The target is a polymerase nucleotidyl transferase domain-containing protein from Alphaproteobacteria.

Target sequence: MTSRLAPVLDELRRAAPDLQRRGIVHAGVFGSVARGDERPDSDIDIVIEYDVERIGDILDLVTVADAIGGMVRRRLPGSRVDVADACMLRPPVRAAVQRDAVYAF

Starting nanobody, numbered sequentially along the chain: EVQLVESGGGLVQPGGSLRLSCVGSGRLSDMIITGWYRQAPGQEPEFLARIVDSGTTRYADSVKGRFTISRDLAKSTVYLQMDYLKPEDTAVYYCNAPARYERNIAWGQGTQVTVSS

A model of the two together, with the target as the first chain:
Amino acid sequence: MTSRLAPVLDELRRAAPDLQRRGIVHAGVFGSVARGDERPDSDIDIVIEYDVERIGDILDLVTVADAIGGMVRRRLPGSRVDVADACMLRPPVRAAVQRDAVYAF
Amino acid sequence: EVQLVESGGGLVQPGGSLRLSCVGSGRLSDMIITGWYRQAPGQEPEFLARIVDSGTTRYADSVKGRFTISRDLAKSTVYLQMDYLKPEDTAVYYCNAPARYERNIAWGQGTQVTVSS
Repeated sequence: MTSRLAPVLDELRRAAPDLQRRGIVHAGVFGSVARGDERPDSDIDIVIEYDVERIGDILDLVTVADAIGGMVRRRLPGSRVDVADACMLRPPVRAAVQRDAVYAF
Repeated sequence: EVQLVESGGGLVQPGGSLRLSCVGSGRLSDMIITGWYRQAPGQEPEFLARIVDSGTTRYADSVKGRFTISRDLAKSTVYLQMDYLKPEDTAVYYCNAPARYERNIAWGQGTQVTVSS
């Protein structure tokens, strides 16, 4: 099975200038896709880090996450995409990100 | 889960002041970023102000110079001080914050502010 890691990283890197303008300072993939042990039905787990100082309207947090999910699903149709904010992670998920994450930027 | 409760609304004359409070469910991590919005009947919700955990604030142009957002971390409370109130400030005022571990936004039930003679 061809890994989904490279296509997702490519999408994030291509979008990096726009995402950075919208307040995202880092974006990467973690979980089974990042480890290389994903199943076909595995979620694509994306982690993002905001510069909270640049966030104006709090509702914009939802809009940016949805945009990332949409761009990844356009590149990989049928994928289930989870976008997680690094600042809001539960401890086990934070540990997984620290171990596994492969950053586009 | 995050629960938010607004208070401090009421009836006030034009030119008057009110201080609104937004109390979180006692978890400091849930106050990383907190915002205030208002909604008048038949209108879209309007962003007013937000404060981040560093203390940095941002305001909508419509309220700059009249409203001040602040916080007391010991009480898990965020405040909106509203000065020089005008009839057009009449609305239900809501605080919100991102829900912990999810993209959902937590909202309070709202507090009514009425500016009238």

All structures and binding changes here are computational predictions, not experimental observations.

## Step 1: Arg58 to Asn

Binder Arg58, in CDR2, rests against target Gly56. With Asn, predicted affinity falls sharply. No reliable bound structure emerges; Asn may be too short to reach this target loop.

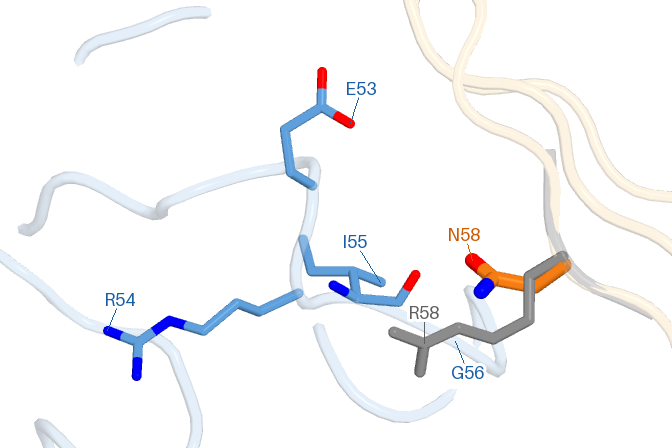
Arg58 (gray) to Asn (orange), overlaid on the earlier pose, with target residues Glu53 to Gly56 in blue. Only one of the repeated predictions is pictured each time, with dashes for its possible hydrogen bonds; some don't hold up in repeat predictions, and the text doesn't count them.

## Step 2: Arg50 to Tyr

In CDR2, binder Arg50 hydrogen-bonds to the target backbone at Glu53 and Ile55 and lies against Ile58. The predicted effect of Tyr is negative. Its binding mode is uncertain, but a ring probably cannot replace a flexible guanidinium donating hydrogen bonds to several carbonyls.

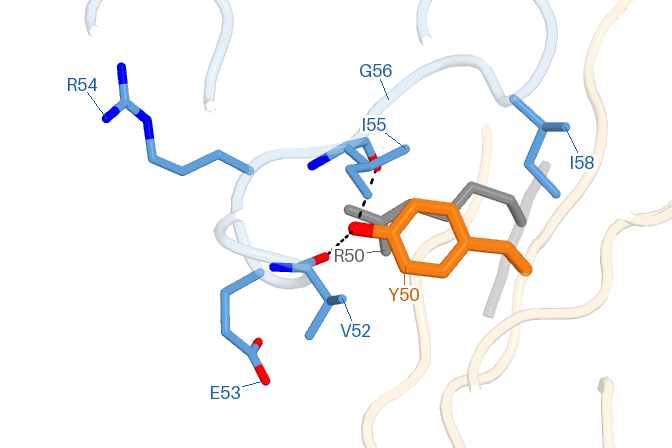
Arg50 to Tyr, with target Glu53, Ile55 and Ile58.

## Step 3: Asn96 to Lys

Binder Asn96, in CDR3, only grazes target Ile58 and Leu59. Predicted affinity holds level with Lys, and the starting design remains the incumbent. Lys brushes Ile58, while binder Arg50 loses contact with that residue and binder Arg103 stops packing on target Val83. The flexible chain seems tolerated without adding anything useful.

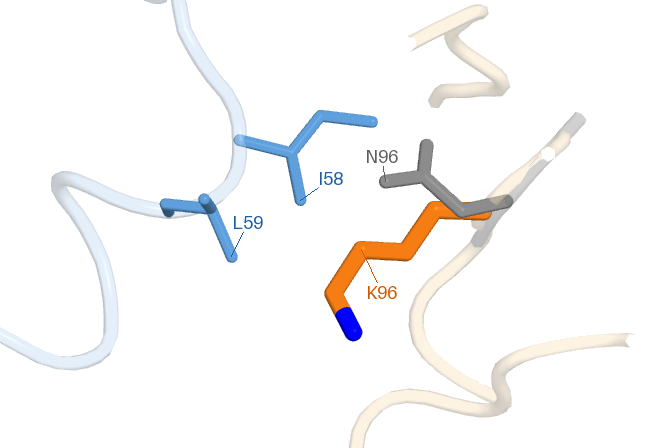
Asn96 to Lys, with target Ile58 and Leu59.

## Step 4: Tyr101 to Thr

Binder Tyr101, in CDR3, lies across target Met88, Leu89 and Arg90, with a main-chain hydrogen bond to Met88. Thr leaves predicted affinity about unchanged and is not adopted. It makes no lasting target contact, so the contacts do not explain why the change costs so little.

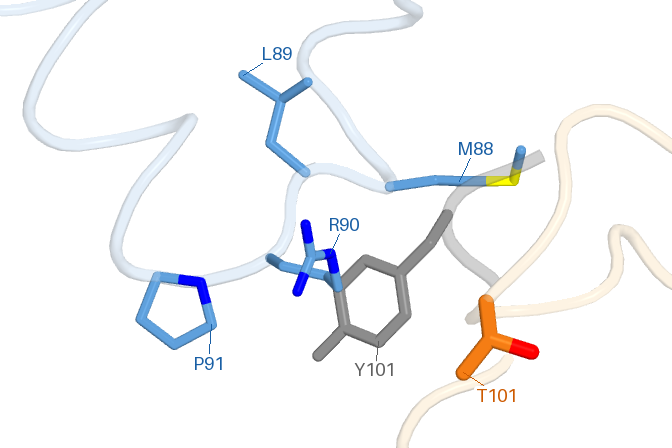
Tyr101 to Thr, with target Met88 to Pro91.

## Step 5: Thr56 to Ser

Binder Thr56, in CDR2, both hydrogen-bonds to and packs against target Glu53. Predicted affinity rises with Ser, and this variant becomes the incumbent. The hydrogen bond survives while the packing goes, suggesting that the hydroxyl is what matters beside this carboxylate.

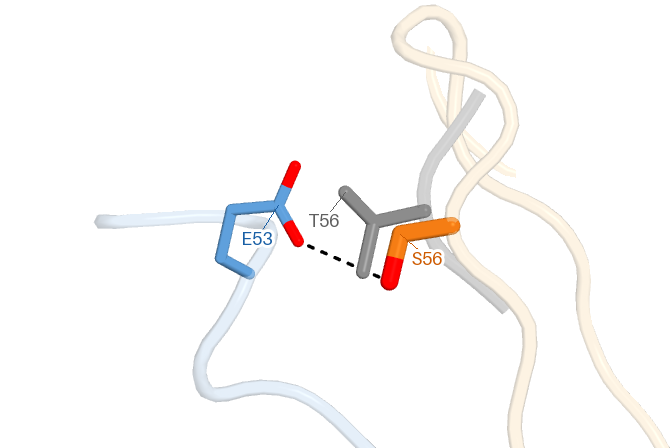
Thr56 to Ser, with target Glu53.

## Step 6: Asn96 to Asp, Ile105 to Arg

In the binder's CDR3, Asn96 skims target Ile58 and Leu59, and Ile105 contacts target Val62. Together the substitutions have a strongly negative predicted effect. The complex cannot be modelled with confidence. Both put charge near a hydrophobic helix, and either could be responsible.

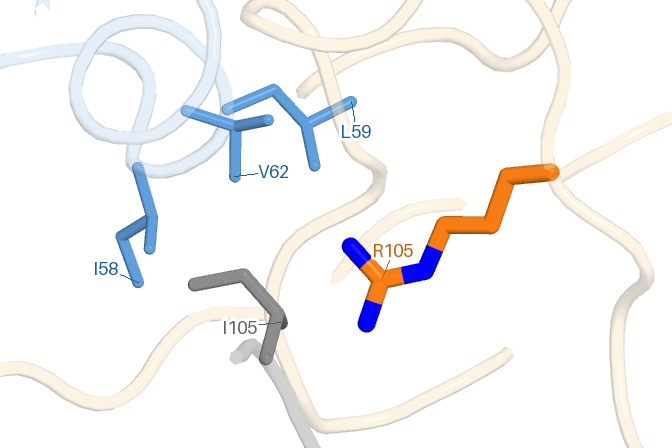
Ile105 to Arg, overlaid on the earlier pose, with target Ile58, Leu59 and Val62.

## Step 7: Asn96 to Tyr, Ala99 to Ser

Binder Asn96 sits at the edge of target Ile58 and Leu59, and Ala99, also in CDR3, just reaches target Met88. Predicted affinity falls steeply. No dependable pose results. A rigid ring at 96 might crowd the interface, but its effect cannot be separated from that of Ser99.

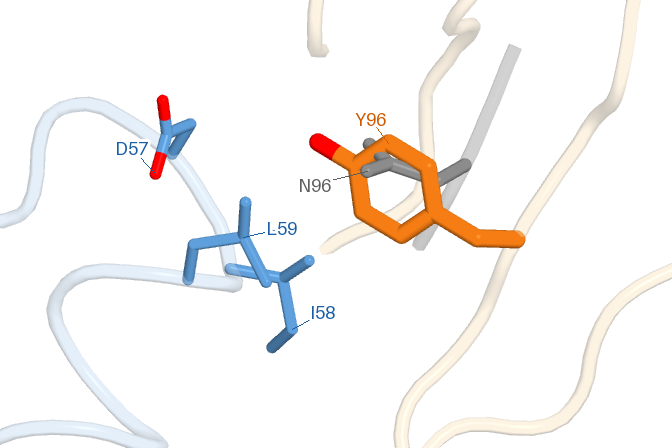
Asn96 to Tyr, with target Asp57, Ile58 and Leu59.

## Step 8: Arg50 to Phe

Binder Arg50 still bonds to the target main chain at Glu53 and Ile55 and touches Ile58. For Phe, the predicted effect is strongly negative. The pose is unresolved, as with Tyr, and the likely cause is again the loss of Arg's hydrogen bonds.

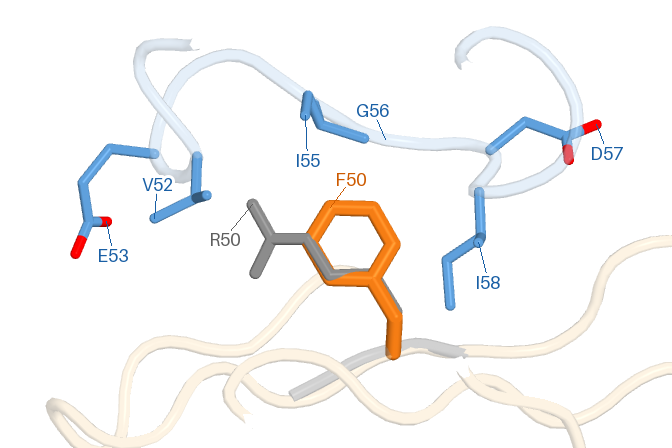
Arg50 to Phe, overlaid on the earlier pose, with target Glu53, Ile55 and Ile58.

## Step 9: Ile33 to Met, Arg58 to Met

Binder Ile33, in CDR1, contacts target Ile55 and Ile58, while binder Arg58 now hydrogen-bonds to the backbone of target Glu53. The predicted effect is positive, and both substitutions enter the incumbent.

Met33 keeps the same hydrophobic partners. Met58 lies against target Arg54, and binder Tyr37 loses a hydrogen bond to the backbone of target Leu59. Met may preserve the reach that Asn lacks at 58, though neither substitution can be credited alone.

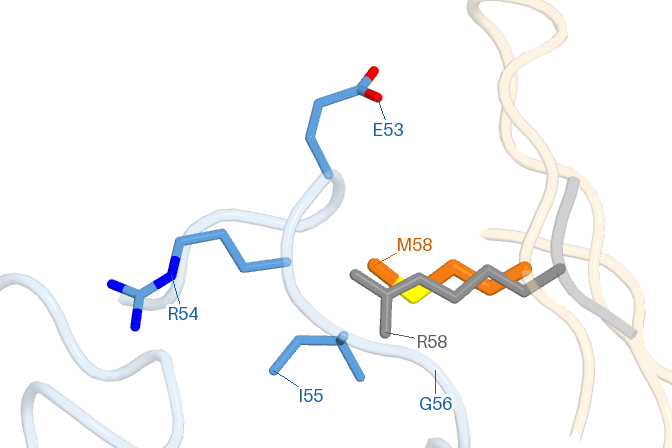
Arg58 to Met, with target Glu53 to Gly56.

## Step 10: Met58 to Arg, Pro98 to Lys

Binder Met58 touches target Arg54, and Pro98, in CDR3, sits against target Ile58 and Met88. Predicted affinity rises, making this pair part of the incumbent.

Arg58 regains its bond to the target's Glu53 backbone and contacts Arg54 and Gly56. Lys98 forms a salt bridge with target Asp85. Among other shifts, binder Tyr101 now bonds to the main chain of target Cys87, and binder Asn96 packs on target Ile58. The added polar pairings plausibly help, but their shares are unknown.

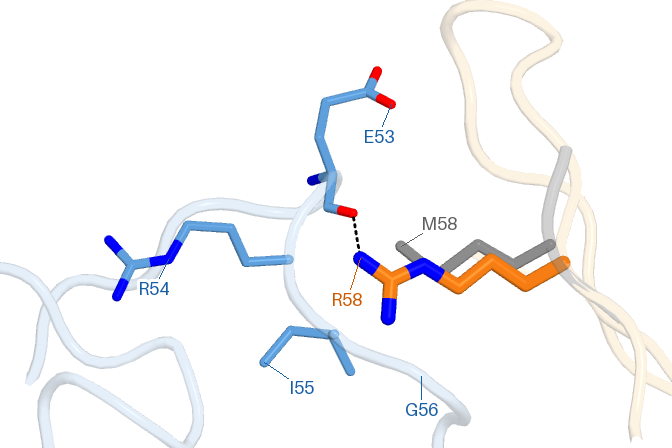
Met58 to Arg, with target Glu53 to Gly56.

## Step 11: Arg103 to Leu

Binder Arg103, in CDR3, forms a salt bridge with target Asp82, hydrogen-bonds to the Val83 backbone and leans on Met88. Leu brings a large fall in predicted affinity. It only brushes target Tyr50, Val62, Ala65, Val83 and Asp85, which apparently cannot replace the charged anchor.

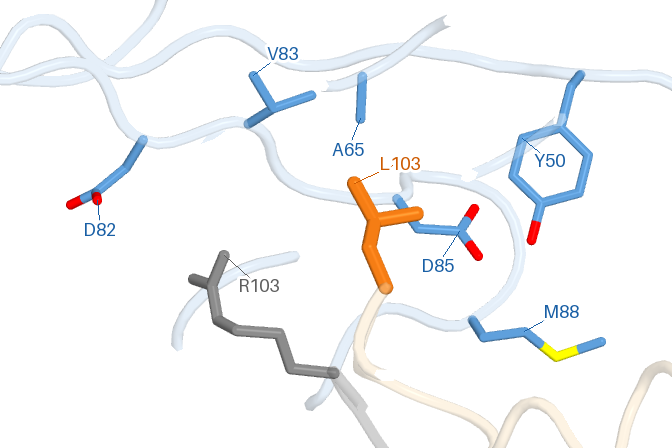
Arg103 to Leu, with target Asp82, Val83, Asp85 and Met88.

## Step 12: Arg103 to Asn

Binder Arg103 again starts in contact with target Asp82, Val83 and Met88. The predicted effect of Asn is strongly negative. It scarcely reaches Met88, and binder Lys98 trades its salt bridge to target Asp85 for packing on Leu61 and Met88. Polarity alone seems insufficient without Arg's length and charge.

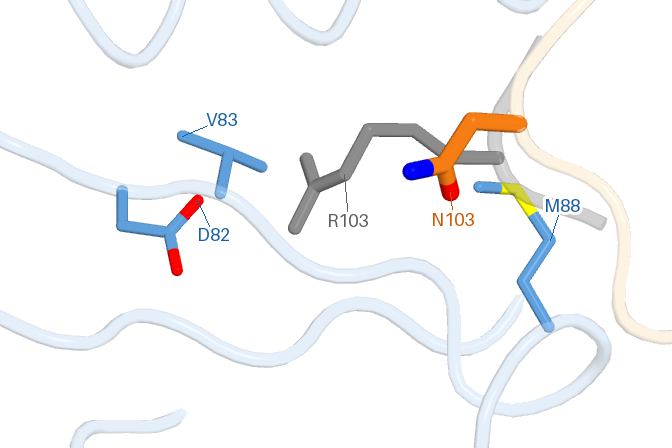
Arg103 to Asn, with target Asp82, Val83 and Met88.

## Step 13: Tyr101 to Leu

Binder Tyr101 now covers target Leu89, Arg90 and Pro91, alongside its main-chain bond to Cys87. With Leu, predicted affinity falls sharply. Only glancing contacts with target Cys87, Met88 and Arg90 remain. Since Thr was tolerated in step 4, the ring may matter more in this rearranged interface.

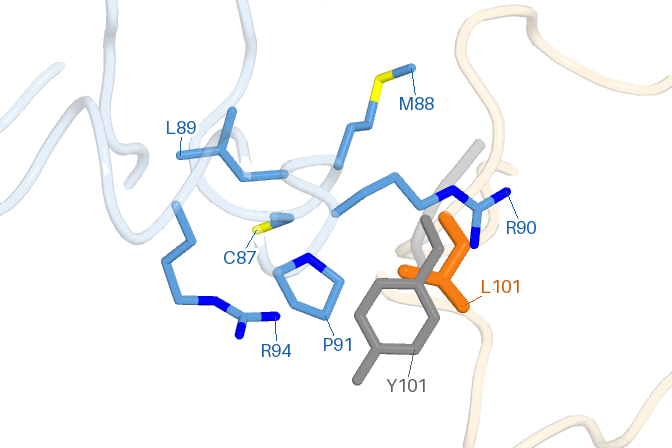
Tyr101 to Leu, with target Cys87 to Pro91.

## Step 14: Gly35 to Leu

Binder Gly35, in CDR1, makes faint contact with target Ile58. The predicted effect of Leu is large and negative. Leu presses against target Asp57 and Ile58, while binder Asn96 loses its packing on Ile58. Gly probably leaves room that the target needs.

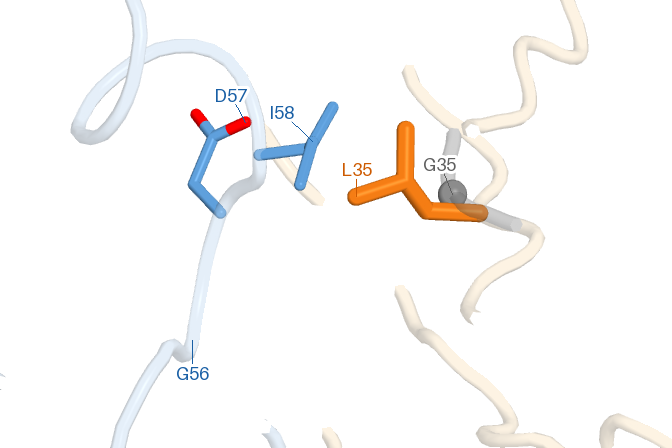
Gly35 to Leu, with target Gly56, Asp57 and Ile58.

## Step 15: Val52 to Ile, Tyr101 to Glu

Binder Val52, in CDR2, meets the target's own Val52, and binder Tyr101 engages target Cys87 and Leu89 to Pro91. Predicted affinity falls heavily. Ile52 extends its contact to target Glu53, but Glu101 merely grazes target Met88 and Arg90, forming no salt bridge. Losing the ring is the likelier cause, though it is not isolated here.

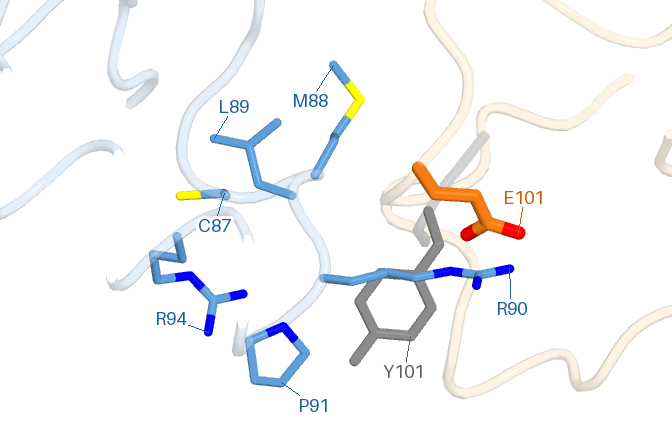
Tyr101 to Glu, with target Cys87 to Pro91.

## Step 16: Arg50 to Ile, Tyr101 to Glu

Binder Arg50 bonds to the target backbone at Glu53 and Ile55, while binder Tyr101 holds the stretch from target Cys87 to Pro91. This combination has a strongly negative predicted effect. No trustworthy pose is found, perhaps because two separate anchors disappear at once.

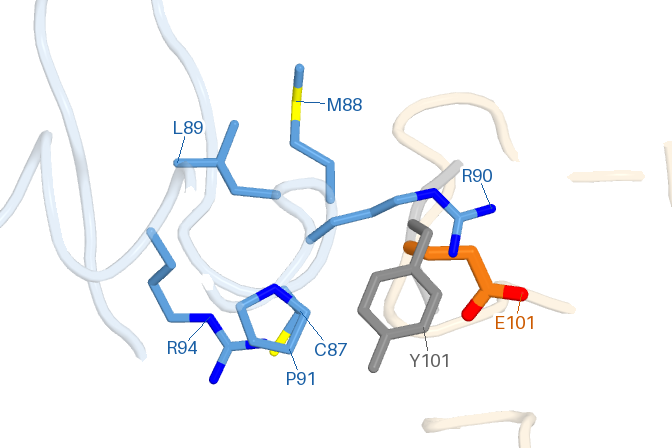
Tyr101 to Glu, overlaid on the earlier pose, with target Cys87 to Pro91.

## Step 17: Ala97 to Thr

Binder Ala97, in CDR3, lightly touches target Ile58. Predicted affinity rises with Thr, which joins the incumbent. Its own contact stays marginal, but binder Tyr37 gains a hydrogen bond to the target's Ile58 backbone, and binder Arg50 and Lys98 pack on target Asp57 and Leu61, respectively. The benefit may be indirect, with the branched side chain adjusting how CDR3 sits.

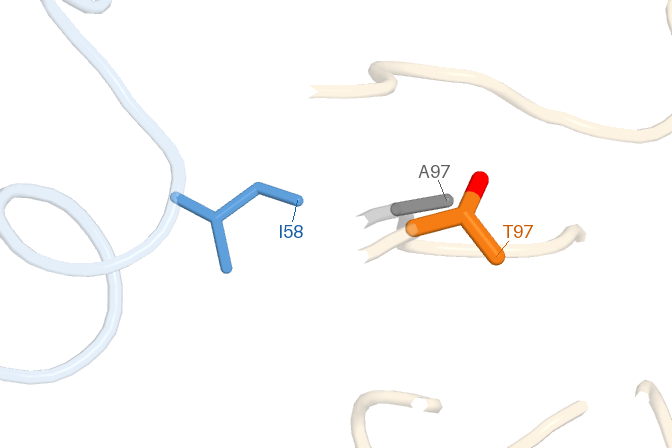
Ala97 to Thr, with target Ile58.

## Step 18: Tyr101 to Arg

Binder Tyr101 retains its bond to the target's Cys87 backbone and its packing on Leu89, Arg90 and Pro91. With Arg, predicted affinity falls steeply. Arg finds no stable contact, and binder Ile32 separates from target Val52 and Cys87. Repulsion from target Arg90 could contribute, but the results with Leu and Glu point more toward loss of the ring.

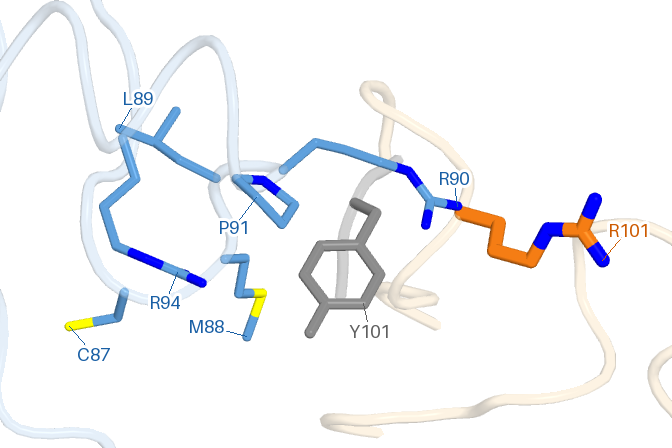
Tyr101 to Arg, with target Cys87 to Pro91.

## The final design and what the target favors

The best design is the incumbent from step 17, carrying Ile33 to Met, Thr56 to Ser, Ala97 to Thr and Pro98 to Lys, with Arg58 restored. Its predicted affinity is far above that of the start, and its interface is modelled with confidence.

Final sequence: EVQLVESGGGLVQPGGSLRLSCVGSGRLSDMIMTGWYRQAPGQEPEFLARIVDSGSTRYADSVKGRFTISRDLAKSTVYLQMDYLKPEDTAVYYCNTKARYERNIAWGQGTQVTVSS

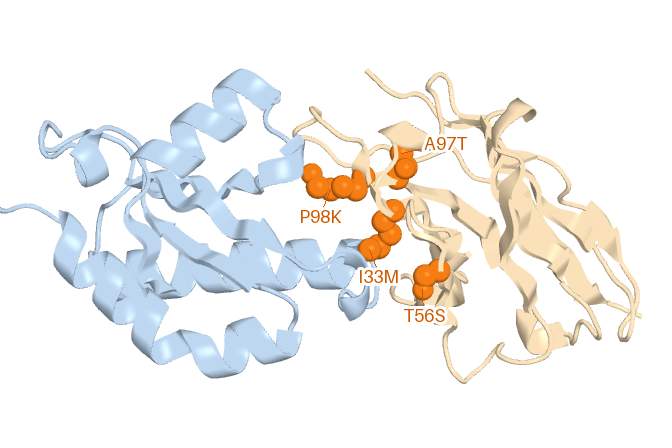
The final complex, with the target pale blue, the binder pale orange and side chains that differ from the start as orange spheres.

The predictions favor hydrogen-bond donors around target Glu53 to Asp57: binder Arg50 for the backbone, small hydroxyls at 54 and 56 for Glu53, and a long side chain at 58. Binder Met33, Ile105 and framework Tyr37 and Trp107 cover the hydrophobic patch at target Ile55, Ile58 and Leu59. Tyr37 also hydrogen-bonds to target Asp57, against which framework Phe47 rests. Of these binder residues, Tyr37, Phe47, Ser54 and Trp107 are never varied, so their roles are inferred from structure alone.

In CDR3, the predictions favor long, positive side chains, Lys98 for target Asp85 and Arg103 for target Asp82, supported by Thr97. In the final arrangement they also favor Tyr101 against target Leu89 to Pro91. They argue against replacing Arg50 with aromatic residues, shortening Arg58 to Asn, neutralizing Arg103, adding bulk at Gly35, or giving up the ring at 101 once it occupies this site.